User: The target is a Roadblock/LAMTOR2 domain-containing protein from Nitrososphaerota incertae sedis.

Target sequence: MESEKYHKIYETIQNIDSKIRFITIIDYEGRLLFGGQKEGVSNYLKPDHQKESLRHAMDAWKLRDKFSNYIGKGKYAVVEYEKIKRISIPFEENKMIYLTTEVDADHQSIVNSILKLVE

Starting binder: SNKYVVYEVTRKDKRHYILRARVFDGEGDLLQYRIYPDVPVGELDAVIKEIARHAGAPGNYVVIWRN

A model of the two together, with the target as the first chain:
Amino acid sequence: MESEKYHKIYETIQNIDSKIRFITIIDYEGRLLFGGQKEGVSNYLKPDHQKESLRHAMDAWKLRDKFSNYIGKGKYAVVEYEKIKRISIPFEENKMIYLTTEVDADHQSIVNSILKLVE
Amino acid sequence: SNKYVVYEVTRKDKRHYILRARVFDGEGDLLQYRIYPDVPVGELDAVIKEIARHAGAPGNYVVIWRN
Repeated sequence: MESEKYHKIYETIQNIDSKIRFITIIDYEGRLLFGGQKEGVSNYLKPDHQKESLRHAMDAWKLRDKFSNYIGKGKYAVVEYEKIKRISIPFEENKMIYLTTEVDADHQSIVNSILKLVE
Repeated sequence: SNKYVVYEVTRKDKRHYILRARVFDGEGDLLQYRIYPDVPVGELDAVIKEIARHAGAPGNYVVIWRN
């Protein structure tokens, strides 16, 4: 079943690095399909802002994807804030793996592991 | 906000449940969805209460038995 596939992906990603804070799979509208905040780790964003943040992550990806016919498909995006990093990785044709990490996380190692998982 | 959790419980075998937990906000939008595939039958109540507390919805949940 699709949710059991998402659970397996979620569990694998969660085990990549202890500095991951939030893991989700979102659809093309930025709606949560699976995942959420790591247990025991507080979210800096209130629920309404977190929902908006997921929508904006997908919208930003769509804007960047305009150029894929010229420079190739986007592989991932990392945006660093003072308190967290936000990471977006395309998943299947119409979904995204979206996660956040601590600012001192090795995001390149995390991204590389996820790209190998979903290739 | 008035978060709540909807649990779906399925018997996996003699010793374990599969617990599906969906957390909603007060507007009915899905905030979190997790699966706990190996909840011991004797620990179900404690696990349900702990998940709801961590989600910010202490005591605010319903349990649906499947099978």

Advisor: All structures here are computer models, and the effects on binding are predicted from them rather than measured.

User: The starting binder is our reference. Its Tyr33 and Ile35 both rest against target Ser3 and Phe34, and they make backbone hydrogen bonds to target Gly35 and His7, respectively. How does Y33R+I35L fare by comparison?

Advisor: It is predicted to fare far worse, with no reliable bound pose. Losing the aromatic ring beside target Phe34 may be responsible, but this variant cannot separate the two mutations.

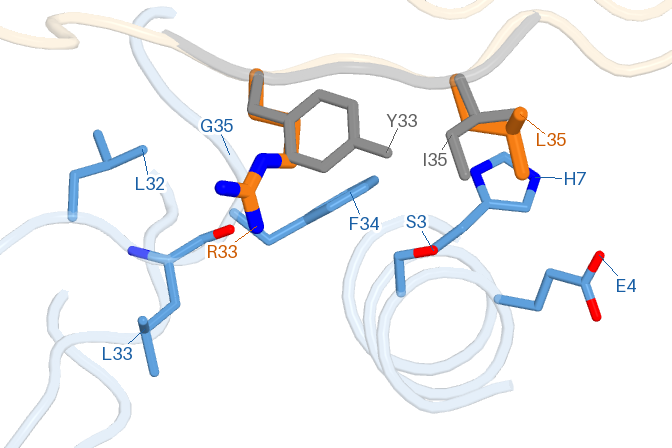
Y33R+I35L is overlaid on the reference pose, with old side chains in gray, new ones in orange, and target residues, including Ser3, His7 and Phe34, in blue. In every panel, a dashed line is a polar contact in that particular model; the discussion ignores those that don't recur across predictions.

User: Next to Tyr33, binder Arg34 hydrogen-bonds to target Tyr10 and lies against Tyr10 and Gly35. Does Y33T+R34E improve binding?

Advisor: No, predicted binding is much worse, and the binder cannot be placed with confidence. Threonine offers less packing surface, and glutamate may be repelled by target Glu11, so either could contribute.

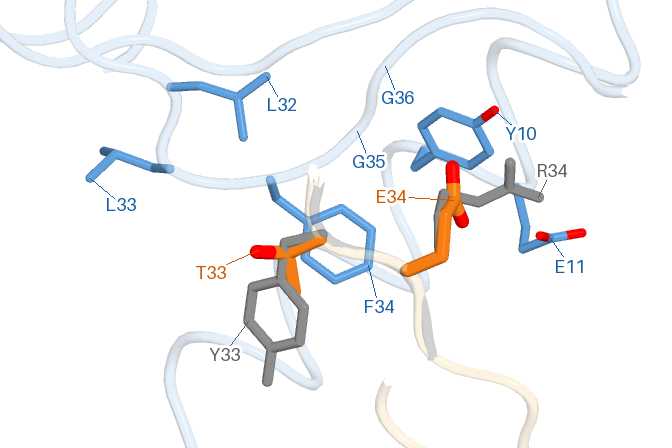
Y33T+R34E is overlaid on the reference pose near target Tyr10, Glu11 and Phe34.

User: On the same strand, the binder's third, Asp29 forms a salt bridge with target Lys51, while Leu31 contacts target Pro47 and Lys51. Is binding lower or higher after D29Q+L31D?

Advisor: Much lower, by prediction. No dependable pose emerges. Plausibly, the variant gives up a charge pair while forcing a carboxylate into a spot suited to nonpolar packing.

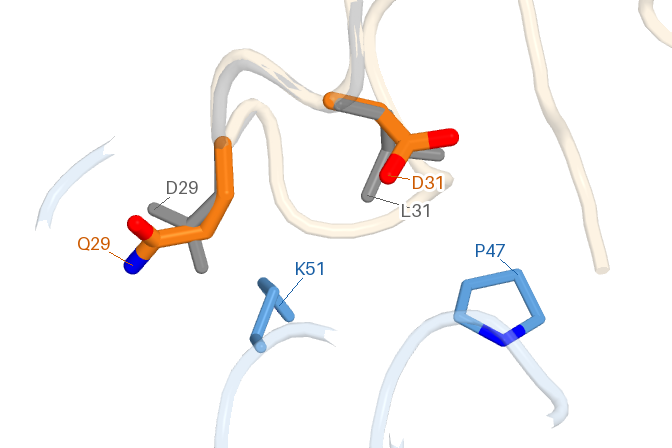
D29Q+L31D is superimposed on the reference pose beside target Pro47 and Lys51.

User: Binder Gln32 only grazes target Leu32 and Gly35 through Gln37, while Tyr33 sits on target Ser3 and Phe34. Rate Q32R+Y33E: helps, hurts, or neutral?

Advisor: It hurts predicted binding badly, leaving no trustworthy pose. A charge in place of the ring next to target Phe34 is a likely cost, though the arginine may also matter.

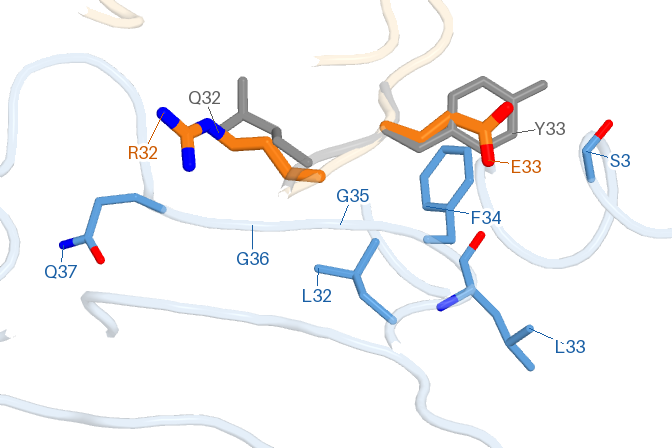
Q32R+Y33E is overlaid on the reference pose by target Ser3 and Leu32 through Gln37.

User: Binder Ile35 touches target Ser3, His7 and Phe34, whereas Glu50, on the binder's helix, has no consistent partner. How does I35L+E50R compare with the reference?

Advisor: It fares better in the predictions and becomes the reference. Leu35 keeps the old contacts and adds target Glu4, and Arg50 forms a salt bridge with target Glu39. Binder Arg20 gains a hydrogen bond to target Ser3, and binder His54 replaces Tyr36 in hydrogen-bonding to Glu39. Reversing the charge near that acidic residue looks favorable, but neither mutation is tested alone.

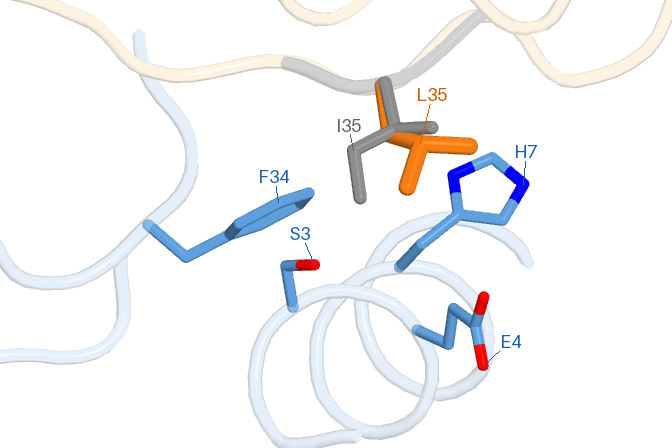
I35L is shown with target Ser3, Glu4, His7 and Phe34.

User: With Leu35 now nestled against target Ser3, Glu4, His7 and Phe34, does L35V improve binding?

Advisor: No, it makes predicted binding far worse, and no convincing pose remains. Valine is one carbon smaller than leucine or isoleucine and probably cannot fill the space between the target's helix and Phe34.

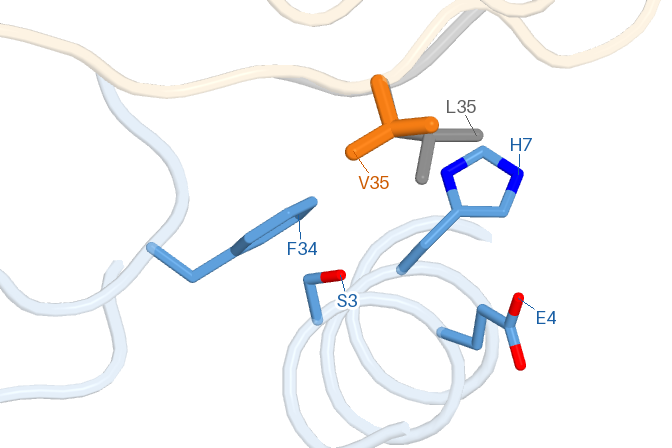
L35V appears among target Ser3, Glu4, His7 and Phe34.

User: Binder Tyr33 covers target Ser3 and Phe34 and pairs its backbone with target Gly35. Is binding lower or higher after Y33V alone?

Advisor: Computed binding is far lower. Val33 keeps the backbone bond and touches target Leu32 and Phe34, but misses Ser3. Binder Gln32 gains a hydrogen bond to target Gln37, yet Arg20 loses its bonds to target Ser3 and Glu4, and Asp25 its salt bridge to target Lys51. The large ring may help seat the whole binder.

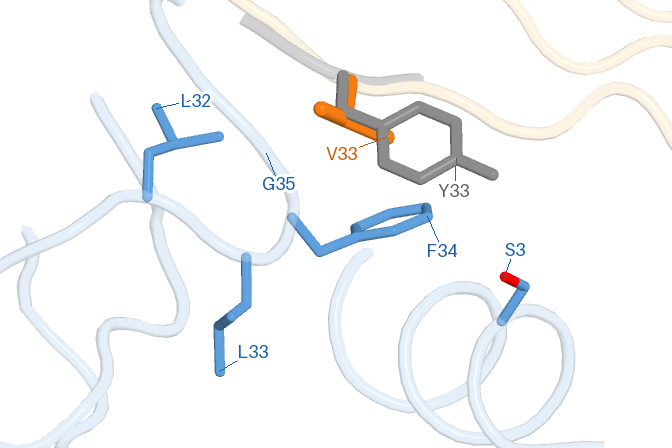
Y33V is shown with target Ser3 and Leu32 through Gly35.

User: Binder Lys3, in a loop, brushes target Pro47, Asp29 pairs with target Lys51, and Leu35 fits beside target His7 and Phe34. Does K3I+D29K+L35Y help, hurt, or make no difference?

Advisor: It is expected to hurt severely. Without a reliable pose the cause is uncertain, but Lys29 could repel target Lys51, and tyrosine could be too bulky for binder position 35.

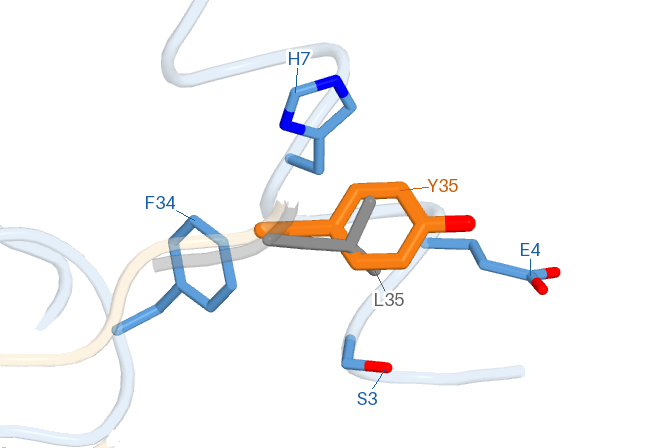
L35Y is superimposed on the reference pose amid target Ser3, Glu4, His7 and Phe34.

User: Binder Asp25 and Asp29 both form salt bridges with target Lys51, and Asp25 also lies near target Asp48. How does D25E+D29P fare?

Advisor: Far worse, according to the prediction, which gives no confident placement. Proline removes a charge and may distort the strand, while the longer glutamate might fit poorly near the like-charged Asp48.

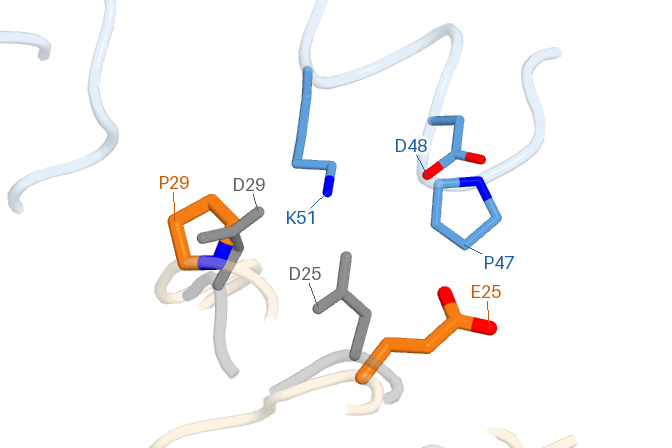
D25E+D29P is overlaid on the reference pose near target Pro47, Asp48 and Lys51.

User: In the current reference, Arg34 contacts target Tyr10 and Gly35, with a hydrogen bond to Tyr10 and a salt bridge to target Glu11. Does R34L improve binding?

Advisor: Yes, predicted binding improves, and this variant is the new reference. Leu34 gives up both polar interactions but still lies against Tyr10 and Gly35. Binder Gln32 now settles onto target Gly36 and hydrogen-bonds to the backbone of target Gln37, so the shorter side chain may let the strand sit closer.

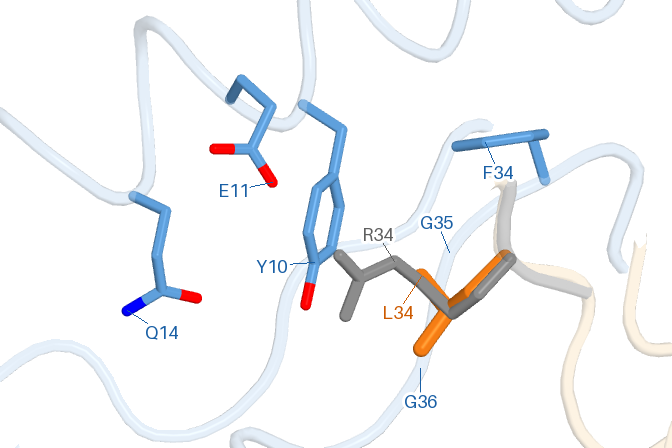
R34L is shown with target Tyr10, Glu11, Gln14 and Gly35.

User: Q32R+L34N+L35I changes both of those binder residues, along with Leu35, which meets target Ser3, Glu4, His7 and Phe34. Is binding lower or higher?

Advisor: It is predicted to be much lower. Arg32 loses the hydrogen bond to target Gln37 and only skims that loop, and Asn34 hardly reaches target Tyr10. Ile35 drops the Glu4 contact and the backbone bond to His7. Any of these losses could contribute.

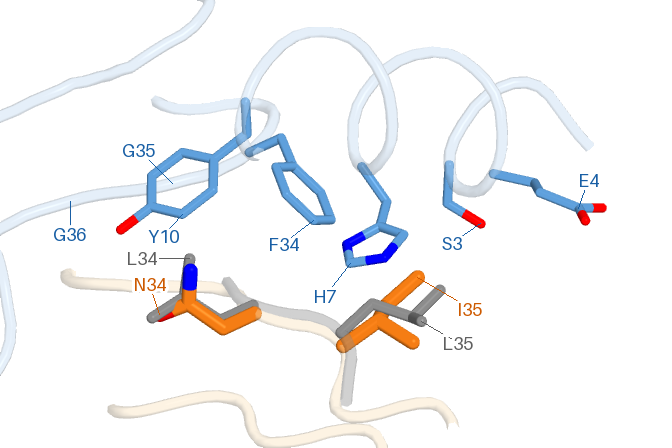
L34N+L35I is shown with target Glu4, His7, Tyr10 and Phe34.

User: K3I+L34N+L35I makes the same replacements beside target Tyr10 and His7, but leaves binder Gln32 alone and changes Lys3, which lightly touches target Pro47. How would you rate it?

Advisor: It helps predicted binding and becomes the reference. Ile3 and Asn34 make only glancing contact, and Ile35 rests on target Ser3, His7 and Phe34. Binder Arg20 loses its hydrogen bond to Ser3, while binder Glu27 is no longer close to target Asp48, perhaps easing repulsion. The contacts do not really explain the gain. The contrast with the previous variant suggests that Q32R is harmful, K3I is helpful, or both.

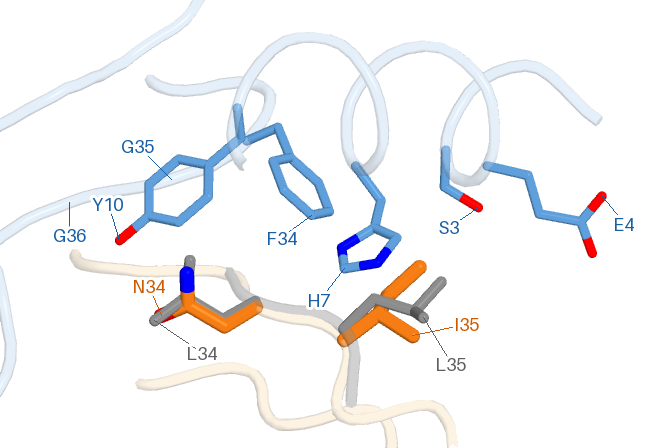
L34N+L35I appears beside target Ser3, His7, Tyr10 and Phe34.

User: Binder Ile3 just reaches target Pro47, and Leu31 lies against both Pro47 and target Lys51. How does I3V+L31W fare against this reference?

Advisor: Its modelled binding is far worse. Val3 remains peripheral, and Trp31 contacts Pro47 but not Lys51. Binder Arg20 regains its bond to target Ser3, but Gln32 loses its hold on target Gly36 and Gln37. The bulky tryptophan may displace the strand, although its effect is not isolated.

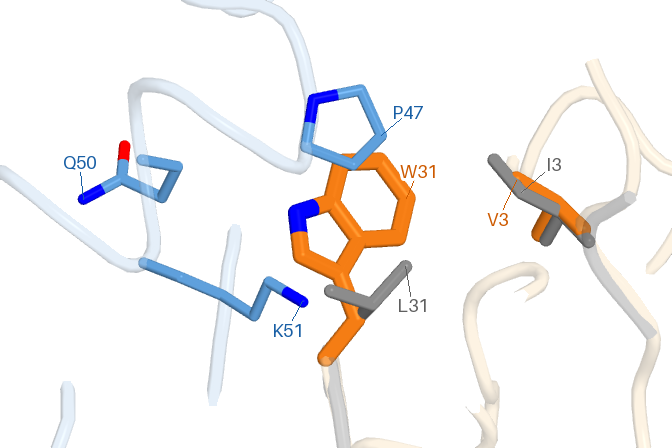
I3V+L31W is shown with target Pro47, Gln50 and Lys51.

User: Binder Tyr33 spans target Ser3 and Phe34, and binder His54 leans on target Glu39. Does Y33L+H54R improve binding?

Advisor: No, predicted binding is worse. Leu33 keeps the Phe34 contact and the backbone bond but loses Ser3, while Arg54 adds a salt bridge to Glu39. The new charge pair may only partly offset the missing ring.

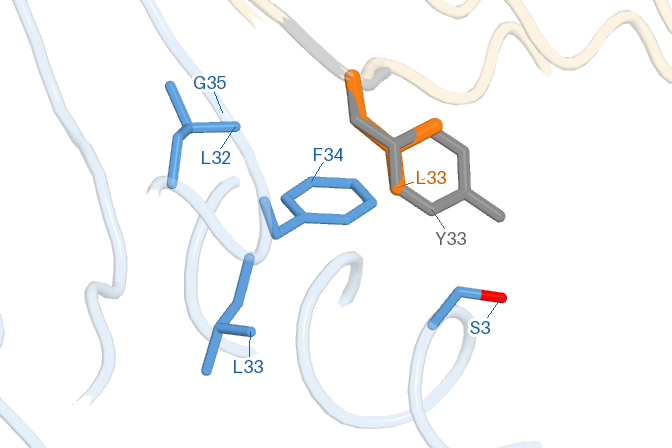
Y33L is shown near target Ser3, Phe34 and Gly35.

User: Binder Asn2 sits in a loop with no lasting target contact. Is binding lower or higher after N2K?

Advisor: Neither; it is predicted to be essentially the same, so the reference keeps Asn2. Lys2 finds no steady partner either, which probably explains the indifference.

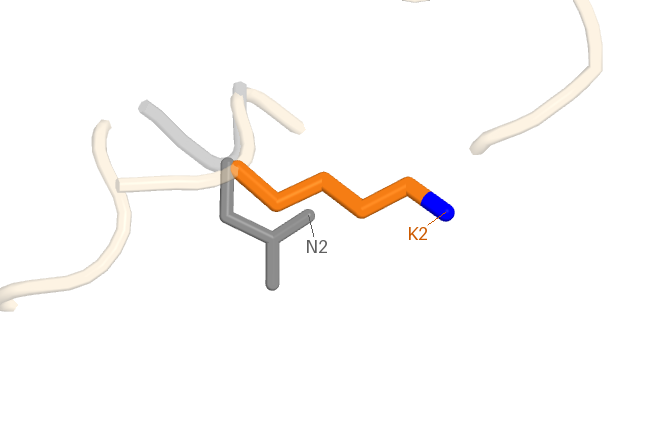
N2K is shown with no target residue near enough to draw.

User: Binder Tyr33 meets target Ser3 and Phe34 and bonds backbone to backbone with target Gly35. Rate Y33G: helps, hurts, or neutral?

Advisor: It hurts greatly in the predictions. Gly33 retains the backbone bond, but the packing disappears, as does the salt bridge from binder Arg20 to target Glu4. As with valine, backbone pairing seems unable to make up for the ring, and glycine may also loosen the strand.

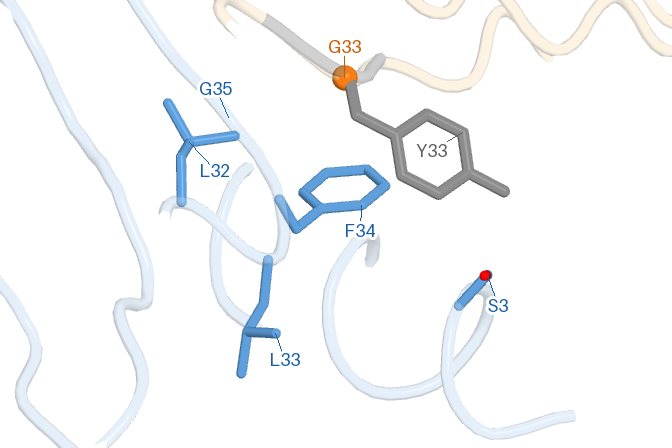
Y33G appears with target Ser3 and Leu32 through Gly35.

User: Binder Asp25 pairs with target Lys51 but sits near the negative charge of target Asp48. How does D25L fare?

Advisor: It is predicted to fare far worse. Leu25 touches target Pro47 and Asp48, but the salt bridge is gone, and binder Glu27 and Leu31 also lose their interactions with Lys51. Holding that lysine apparently matters more than relieving the repulsion.

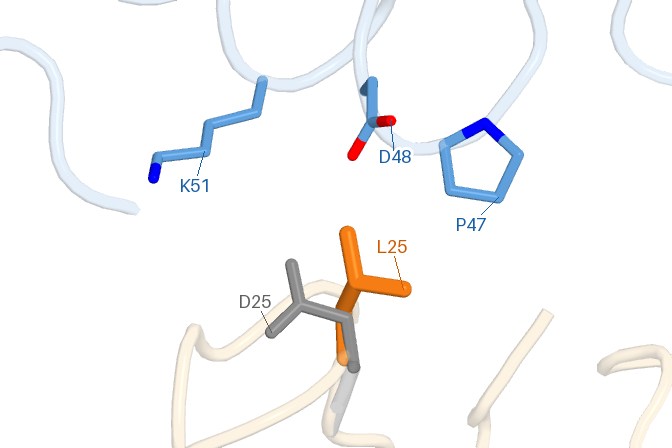
D25L is shown with target Pro47, Asp48 and Lys51.

User: Which design is best overall?

Advisor: The variant carrying K3I+R34N+E50R relative to the start, with position 35 back at isoleucine. It is predicted to bind far better than the starting binder, and its interface is modelled with confidence.

Its sequence is: SNIYVVYEVTRKDKRHYILRARVFDGEGDLLQYNIYPDVPVGELDAVIKRIARHAGAPGNYVVIWRN

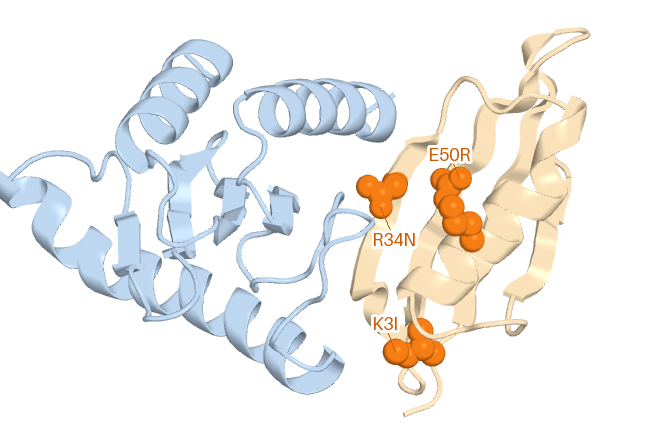
The whole complex shows the target in pale blue and the binder in pale orange, with the side chains of K3I+R34N+E50R as orange spheres.

User: What does this target want from a binder?

Advisor: The predictions favor a binder strand that pairs with target Gly35 and carries two well-fitted side chains: Tyr33, reaching target Ser3 and Phe34, and isoleucine or leucine at position 35, against target His7 and Phe34. Along that strand, Leu30 meets target Leu32, Leu31 meets target Pro47 and Lys51, and Gln32 hydrogen-bonds to the backbone of target Gln37. Binder position 34 needs no arginine, since leucine and asparagine both appear in improved variants.

Around this core, they favor complementary charges: binder Asp25, Glu27 and Asp29 around target Lys51, Arg20 opposite target Glu4, and Arg50 opposite target Glu39.

They argue most clearly against shrinking binder Tyr33, putting valine at 35, or replacing Asp25 with leucine. Judging only from combined mutations, it also seems best to avoid a charge at 33, tyrosine at 35, aspartate or tryptophan at 31, arginine at 32, and loss of the acid at 29.